# Talking to a thioredoxin-like fold: a minibinder, one candidate at a time

Our target was a thioredoxin-like fold domain-containing protein from a Deltaproteobacteria bacterium.

Target sequence: MEIIIIGTEPPCPRCRETYERVKKVAEGIEPKPLIRKIVYSSEEAQRFGKVGSGHEVAEWAGFEIDWEEVHKLASGEWNQALDAFLMPLAEEAMKKGWIMTPVVVIDGTVVHFGHVPEMDKIRSWLSVKT

Starting minibinder: QSLFRPAKTAAERRRLWRRAYRIVWPRLVLGSPAARAEARRILDRFMRAQGYTDVRLDEEPREFRLRGRDPRGRRFVRKIPRVII

Structure prediction before any mutation:
């Protein structure tokens, strides 16, 4: 099993938390998944589709976002309020067939994007059927 | 609507600032040297239109610091983060 986390460089709190949660769940899995991080702007990331950060998605959608408020919410460790504020962007990306960071790819398939996934969701993705 | 008109209310100034920030931020953080220079010109013109003086933009590793004097002559600092979200 190979897991790719697509995010920003340096990682925003959402991308960092997503990677750390996936890494934590993977520690309890045998055989251990291979986990890689890649930057959303890379050629490899762009092969999965139209991948952007929150900034790119807001530009593509023509949405006016209060980026000062976003950066205030993002000034420390990740919190749910940051994802809640950005959720309209993730929803628009889903409607348009775009992909927004953080992105989780498992064995070449995008399984999640746009917000930090819950631990139970990650556990369900990493469950291996024999 | 011109981005460079004086706002008549605080609410209007916030709306104009959000539009200016949307144009300026990608050019400052993601742009070429030419795009960064354009962003600095746009920002300076916007701030002057709002009555700010002595405006400069100082670059630091994790943020830009927009400095100057507000329309009442008081010193201000506004931080513009460089983190991509």
């Amino acid at each position: 099993m190979e897991i790719i986390i697509i995010g920003t460089e340096p990682p925003c709190p959402r991308c960092r938390e997503t990677y750390e949660r996936v890494k934590k769940v993977a520690e309890g899995i045998e055989p251990k998944p291979l986990i890689r991080k890649i930057v959303y702007s890379s050629e490899e990331a762009q092969r999965f589709g139209k991948v952007g950060s929150g900034h790119e998605v807001a530009e593509w959608a023509g949405f006016e976002i209060d980026w000062e408020e976003v950066h205030k919410l993002a000034s420390g460790e990740w919190n749910q309020a940051l994802d809640a504020f950005l959720m309209p962007l993730a929803e628009e990306a889903m409607k348009k067939g775009w992909i927004m960071t953080p992105v989780v790819v498992i064995d070449g398939t995008v399984v999640h994007f746009g917000h930090v996934p819950e631990m139970d969701k990650i556990r369900s993705w990493l469950s291996v059927k024999t | 609507q011109s981005l460079f008109r004086p706002a008549k209310t605080a609410a209007e100034r916030r709306r104009l600032w959000r539009r200016a920030y949307r144009i300026v931020w990608p050019r400052l953080v993601l742009g070429s040297p030419a795009a960064r220079a354009e962003a600095r010109r746009i920002l300076d013109r916007f701030m002057r239109a709002q009555g700010y003086t002595d405006v400069r933009l100082d670059e630091e590793p994790r943020e830009f610091r927009l400095r100057g004097r507000d329309p009442r002559g008081r010193r201000f600092v506004r931080k513009i983060p460089r983190v991509i979200i």

Every structure and every binding outcome in this talk was computed, not measured at the bench.

## Along helix 1

The first candidate carried A10P, near the start of the binder's helix 1. It was predicted to be tolerated, with affinity essentially unchanged, so the starting design remained the parent. Neither alanine nor proline had a lasting contact with the target. The binder's Ile84 did gain contact with the target's Tyr40, but that brought no predicted benefit.

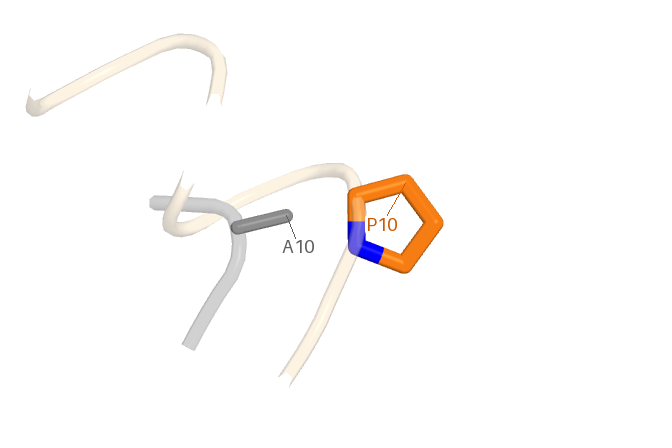
A10P, with the old side chain in gray and the new one in orange; no target residue, which would be blue, is close enough to be drawn. These views use one predicted model apiece and draw its polar contacts as dashes; the text counts only contacts that most of the models share.

Next came W25N, further along the same helix. The substitution was computed to be unfavorable, and the parent stayed. Trp25 had lain against the target's His55 and His71, whereas Asn25 could not be placed with confidence. Asparagine is smaller and has no aromatic ring, so it probably could not cover the two histidines as tryptophan had.

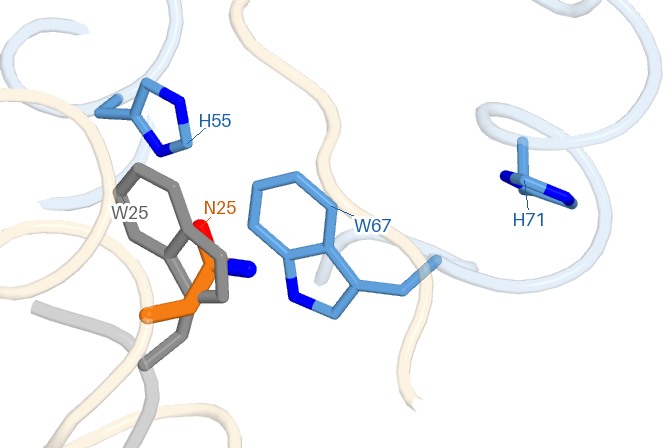
W25N beside the target's His55, Trp67 and His71.

One helical turn earlier sat the binder's Tyr21, and the next candidate changed it with Y21D. Predicted affinity was lower, so the substitution was dropped. Tyr21 had touched the target's Trp67, Glu68 and His71, with a hydrogen bond to His71. The model gave no reliable position for Asp21. A likely reason is charge: aspartate would bring a negative group towards Glu68, which is negative too.

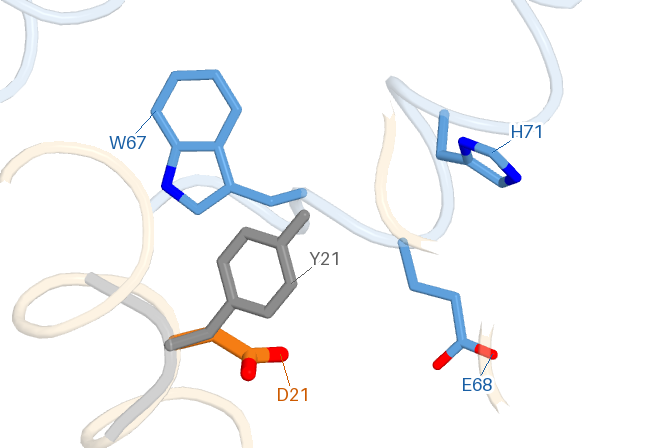
Y21D beside the target's Trp67, Glu68 and His71.

Y21Q tested the same position with a neutral side chain. It too was expected to reduce affinity, and the parent was kept. Glutamine is polar and can form hydrogen bonds, yet its placement was also uncertain. The missing aromatic ring may be what counted here, since Tyr21 had rested against Trp67 and His71.

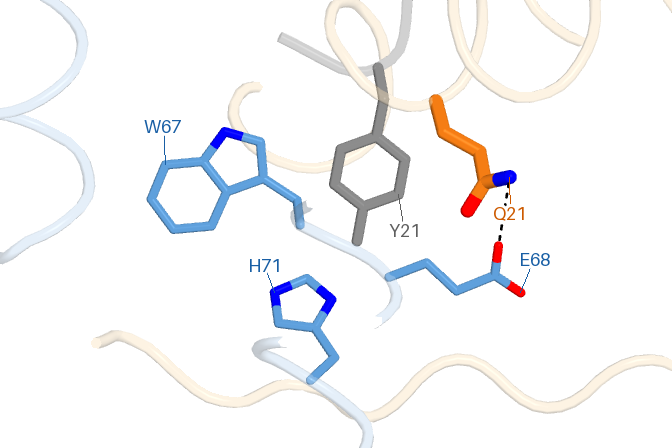
Y21Q beside the target's Trp67, Glu68 and His71.

## Strand 3 and the tail that follows it

We then moved to the binder's strand 3, with P81Y. This substitution was predicted to be strongly advantageous, and it was carried forward as the new parent. Pro81 had touched only the target's His71; Tyr81 reached His71, Lys72 and Ser75. Around it, the binder's Trp25 gained a hydrogen bond to His71, and Val83 gained contacts with His71 and Ala74 while losing its backbone hydrogen bond to His71. The larger aromatic side chain plausibly helped by covering more of this surface.

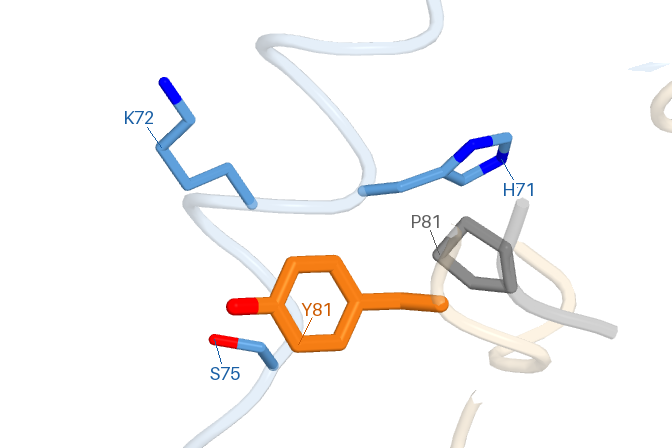
P81Y beside the target's His71, Lys72 and Ser75.

On that parent, a candidate combined W25S/P26T/R78N/I85Q. The modelled interaction became much weaker, and none of the four was kept. In the parent, Trp25 and Pro26 lay against the target's His55, Arg78 formed a salt bridge with Glu68, and Ile85 sat among Trp67, Val70 and Leu86. None of the replacements had a dependable pose. All four gave up bulk, charge or greasy surface, but the combination cannot say which loss weighed most.

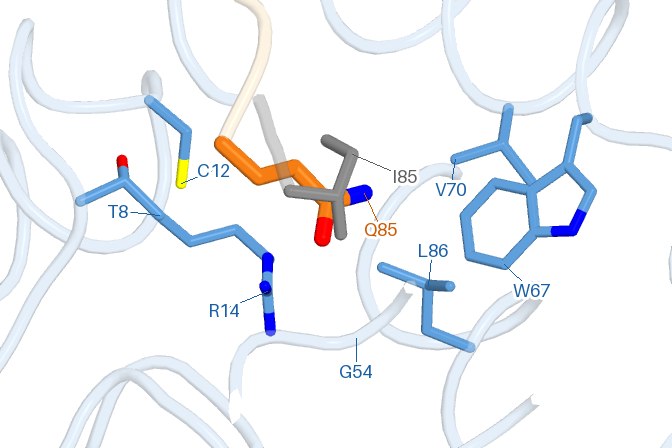
I85Q, laid onto the earlier design's pose, beside target residues including Gly54, Trp67, Val70 and Leu86.

R78D looked at one of those positions alone. It was computed to be highly unfavorable, and the parent stood. Arg78 had paired with the target's Glu68; Asp78 placed a second negative charge close to it. Repulsion in place of attraction is the natural inference.

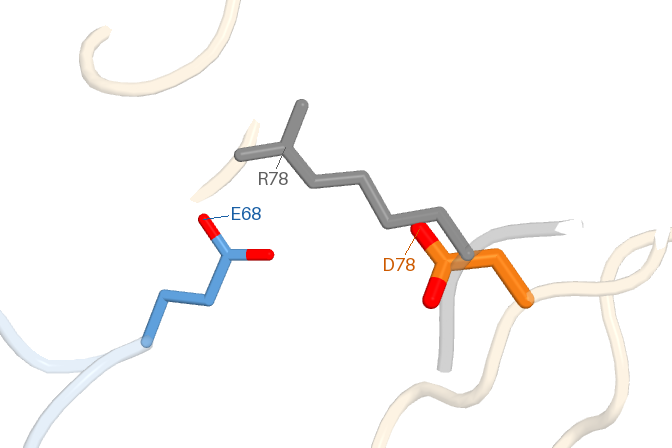
R78D beside the target's Glu68.

The following candidate, Y21Q/V83L/I84V/I85L, mixed one helix substitution with three in the binder's C-terminal loop. Predicted affinity was far lower, and the parent was retained. The loop changes were mild, each swapping one greasy side chain for another, yet no new side chain was placed confidently. Y21Q had already looked harmful by itself in the starting design, so it may have contributed; the share of the loop changes remains unknown.

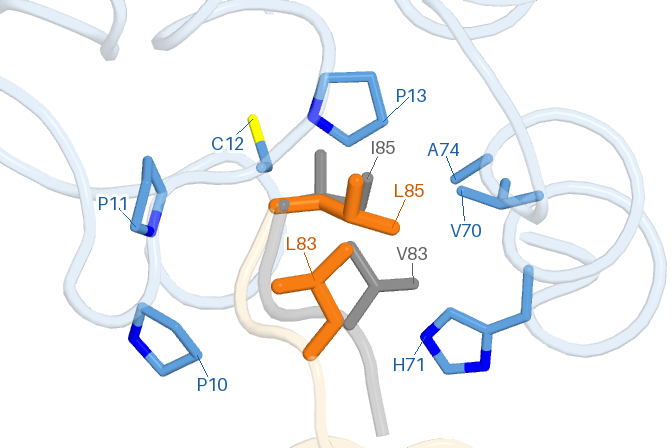
V83L and I85L beside target residues including Cys12, Val70, His71 and Ala74.

Another group of four, R75P/K79E/R82K/I84E, spanned strand 3 and the loop. Together they were expected to enhance affinity, a plain gain rather than a dramatic one, and all four went into the new parent. Residues 75 and 82 had no lasting target contact before or after, and residue 79 stayed at the fringe of the target's Glu68. The visible change was at 84. Ile84 had touched Thr8 and made a backbone hydrogen bond to it; Glu84 kept the touch, lost that bond, and gained contact and a hydrogen bond with the target's Tyr40. The polar side chain may have helped through Tyr40, though the four were never separated.

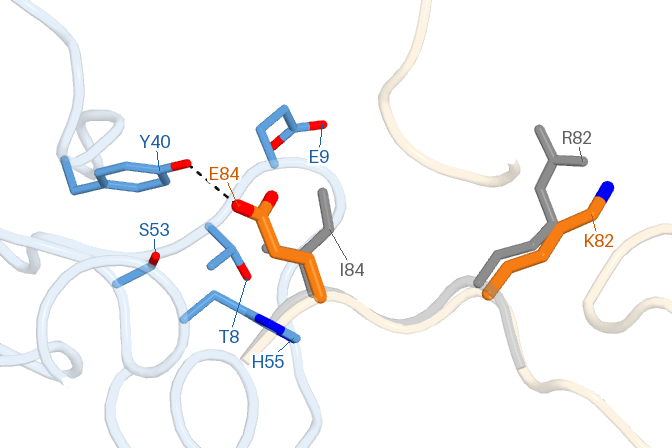
R82K and I84E beside target residues including Thr8, Tyr40 and Ser53.

## The tail and its neighbours

F64A/Y81P/V83D/E84P came next, and was predicted to be severely damaging. The parent was unchanged. Pro81 touched only His71, Asp83 left Cys12, His71 and Ala74 for the target's Pro10, and Pro84 lost the hydrogen bond to Tyr40. On the helix, the binder's Tyr21 lost its contacts with Glu68 and His71, while Arg19 gained a salt bridge with the target's Glu64. Phe64 had no lasting target contact to lose. Less aromatic and greasy cover around His71 is a reasonable explanation, but the blame cannot be divided.

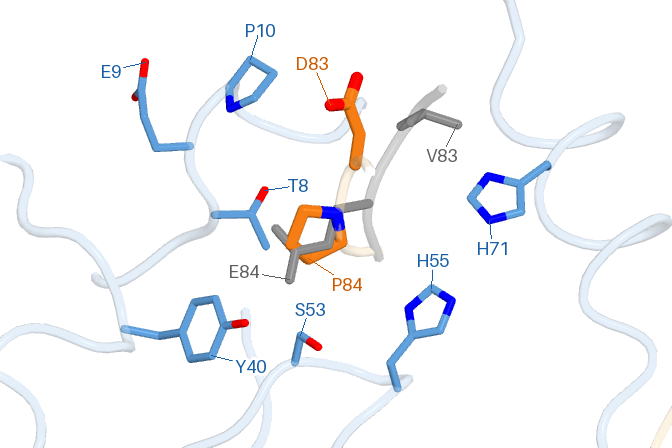
V83D and E84P beside target residues including Thr8, Pro10, Tyr40 and His71.

With R62Y/E63Y/V83H/I85F, aromatic residues entered at four places. The modelled interaction was much weaker, and the parent remained. Arg62 and Glu63 had made no steady contact with the target, whereas Val83 and Ile85 were both buried against it. No replacement settled into a trusted position. The bulkier rings at 83 and 85 may have fitted poorly, although this candidate does not isolate either.

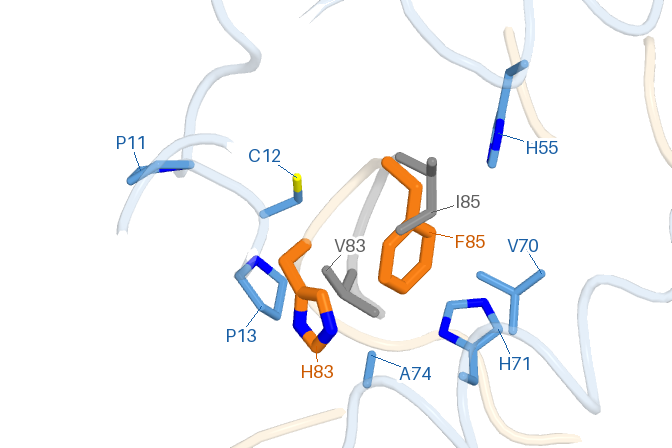
V83H and I85F beside target residues including Cys12, His55, Val70 and His71.

## Back to the helix, and across to strand 3

Y21F removed a single hydroxyl group from the binder's Tyr21. It was computed to be highly unfavorable, so tyrosine stayed in the parent. Phenylalanine kept the ring but could not make the hydrogen bond to the target's His71, and its pose was unreliable. Alongside Y21Q, this suggests that neither a ring alone nor polarity alone was enough.

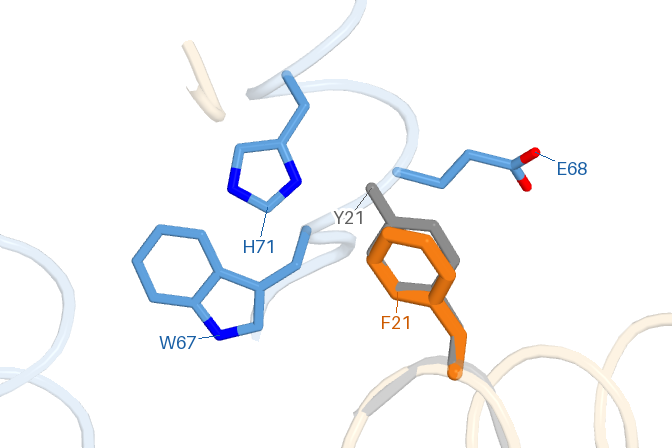
Y21F, laid onto the earlier design's pose, beside the target's Trp67, Glu68 and His71.

W17R/Y21N/R78H/I85T changed both sides of the interface. Predicted affinity fell sharply, and nothing was carried forward. The parent's Trp17 and Arg78 both engaged the target's Glu68, Tyr21 bonded to His71, and Ile85 filled the space by Val70. None of the four new side chains had a confident placement. Losing several anchors together probably mattered, but W17R cannot be judged from this mixture.

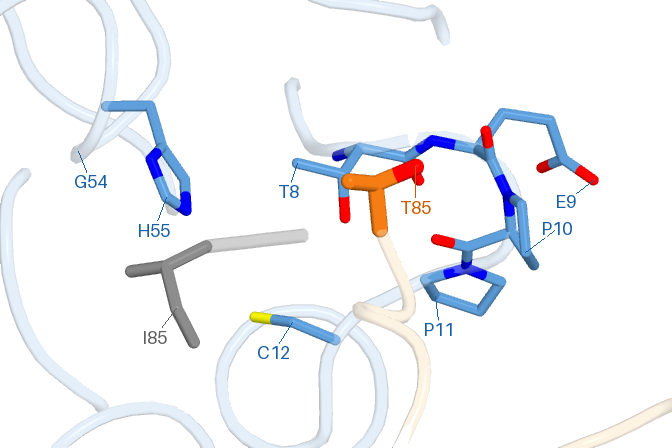
I85T, laid onto the earlier design's pose, beside target residues including Thr8, Cys12, Gly54 and His55.

E79K/Y81P/E84P/I85F was also expected to reduce affinity greatly, leaving the parent in place. It reversed two accepted substitutions, at 79 and 81, and the model could not place any of its new side chains securely. Proline could not offer the aromatic surface Tyr81 had given His71, which may be part of the story; the effect of E79K is hidden by the others.

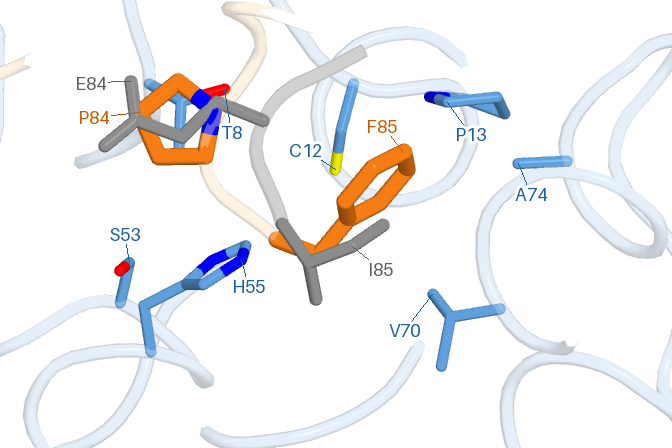
E84P and I85F beside target residues including Thr8, Cys12, Ser53 and Val70.

R78A took away the arginine's charge without reversing it. It was predicted to be damaging, though not among the severest losses, and the parent was kept. Ala78 had no lasting target contact, so the salt bridge to Glu68 was gone. Losing that attraction is the simplest explanation.

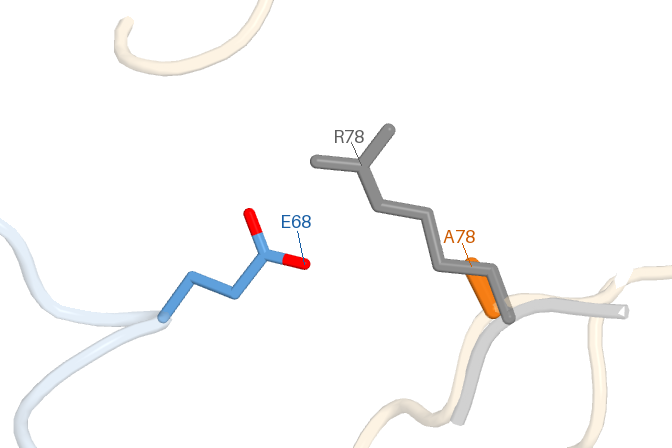
R78A beside the target's Glu68.

W17H/Y21N/Y81T/V83N trimmed the helix and strand 3 together. The combination was computed to be very unfavorable, and the parent held. Trp17, Tyr21, Tyr81 and Val83 had all touched the target; their smaller or more polar replacements had no trustworthy poses. Reduced aromatic and greasy cover probably contributed, without showing where most.

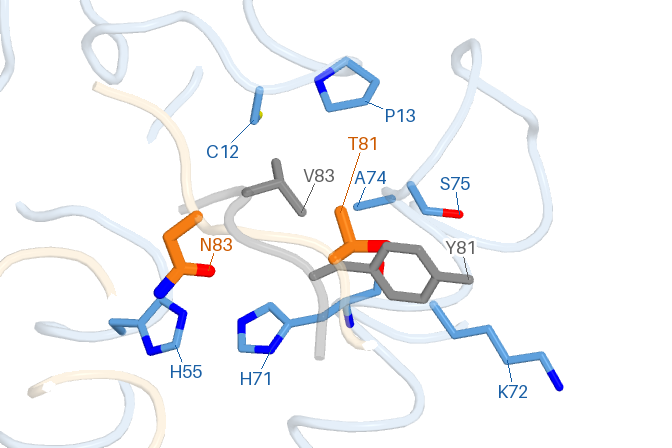
Y81T and V83N, laid onto the earlier design's pose, beside target residues including Cys12, His71, Lys72 and Ser75.

R78A/V83A/E84R/I85M was likewise predicted to be severely damaging, and it was not adopted. R78A had already lowered predicted affinity alone. The other three altered contacts with Cys12, Tyr40 and Val70, among others, but with no confident placement for any of them, their separate effects stayed unresolved.

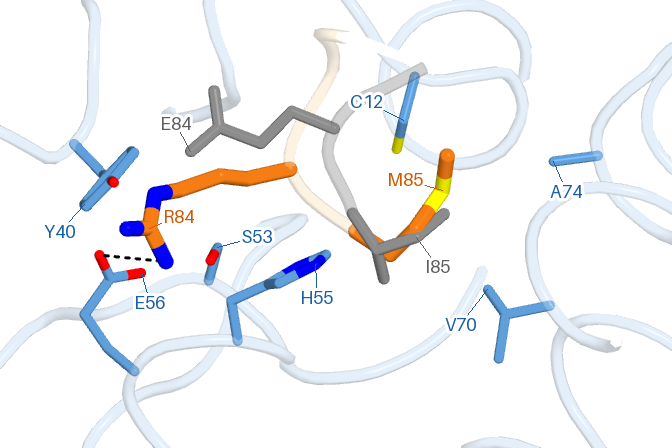
E84R and I85M beside target residues including Cys12, Tyr40, Ser53 and Val70.

That was the last candidate. The overall best was the parent carrying P81Y plus R75P/K79E/R82K/I84E, with predicted affinity far higher than the starting design's.

Final minibinder: QSLFRPAKTAAERRRLWRRAYRIVWPRLVLGSPAARAEARRILDRFMRAQGYTDVRLDEEPREFRLRGRDPRGRPFVREIYKVEI

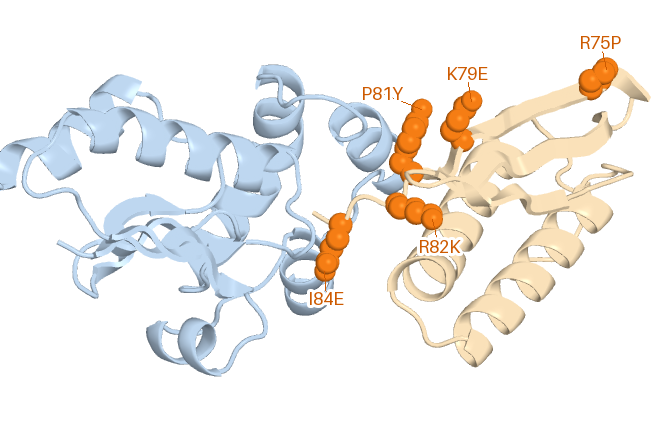
The whole final complex, with the target in pale blue, the binder in pale orange, and the side chains that differ from the start as orange spheres.

## What this target wants from a binder

The predictions favored aromatic side chains around the target's His71. On the binder, position 21 wanted tyrosine, with both ring and hydroxyl: aspartate, glutamine and phenylalanine each fell short alone. Position 25 favored tryptophan over asparagine, and position 81 favored tyrosine over proline.

Opposite the target's Glu68, position 78 needed a positive charge. Alanine was predicted to be worse than arginine, and aspartate should be avoided.

In the loop, valine at 83 and isoleucine at 85 were the safest choices, since every candidate that changed either was predicted to do much worse. Those changes always came in groups, so this lesson is provisional. Glutamate at 84 looked promising for reaching Tyr40, but it too arrived in company. Trp17 touched Glu68 and was never tested alone, so keeping it is simply prudent.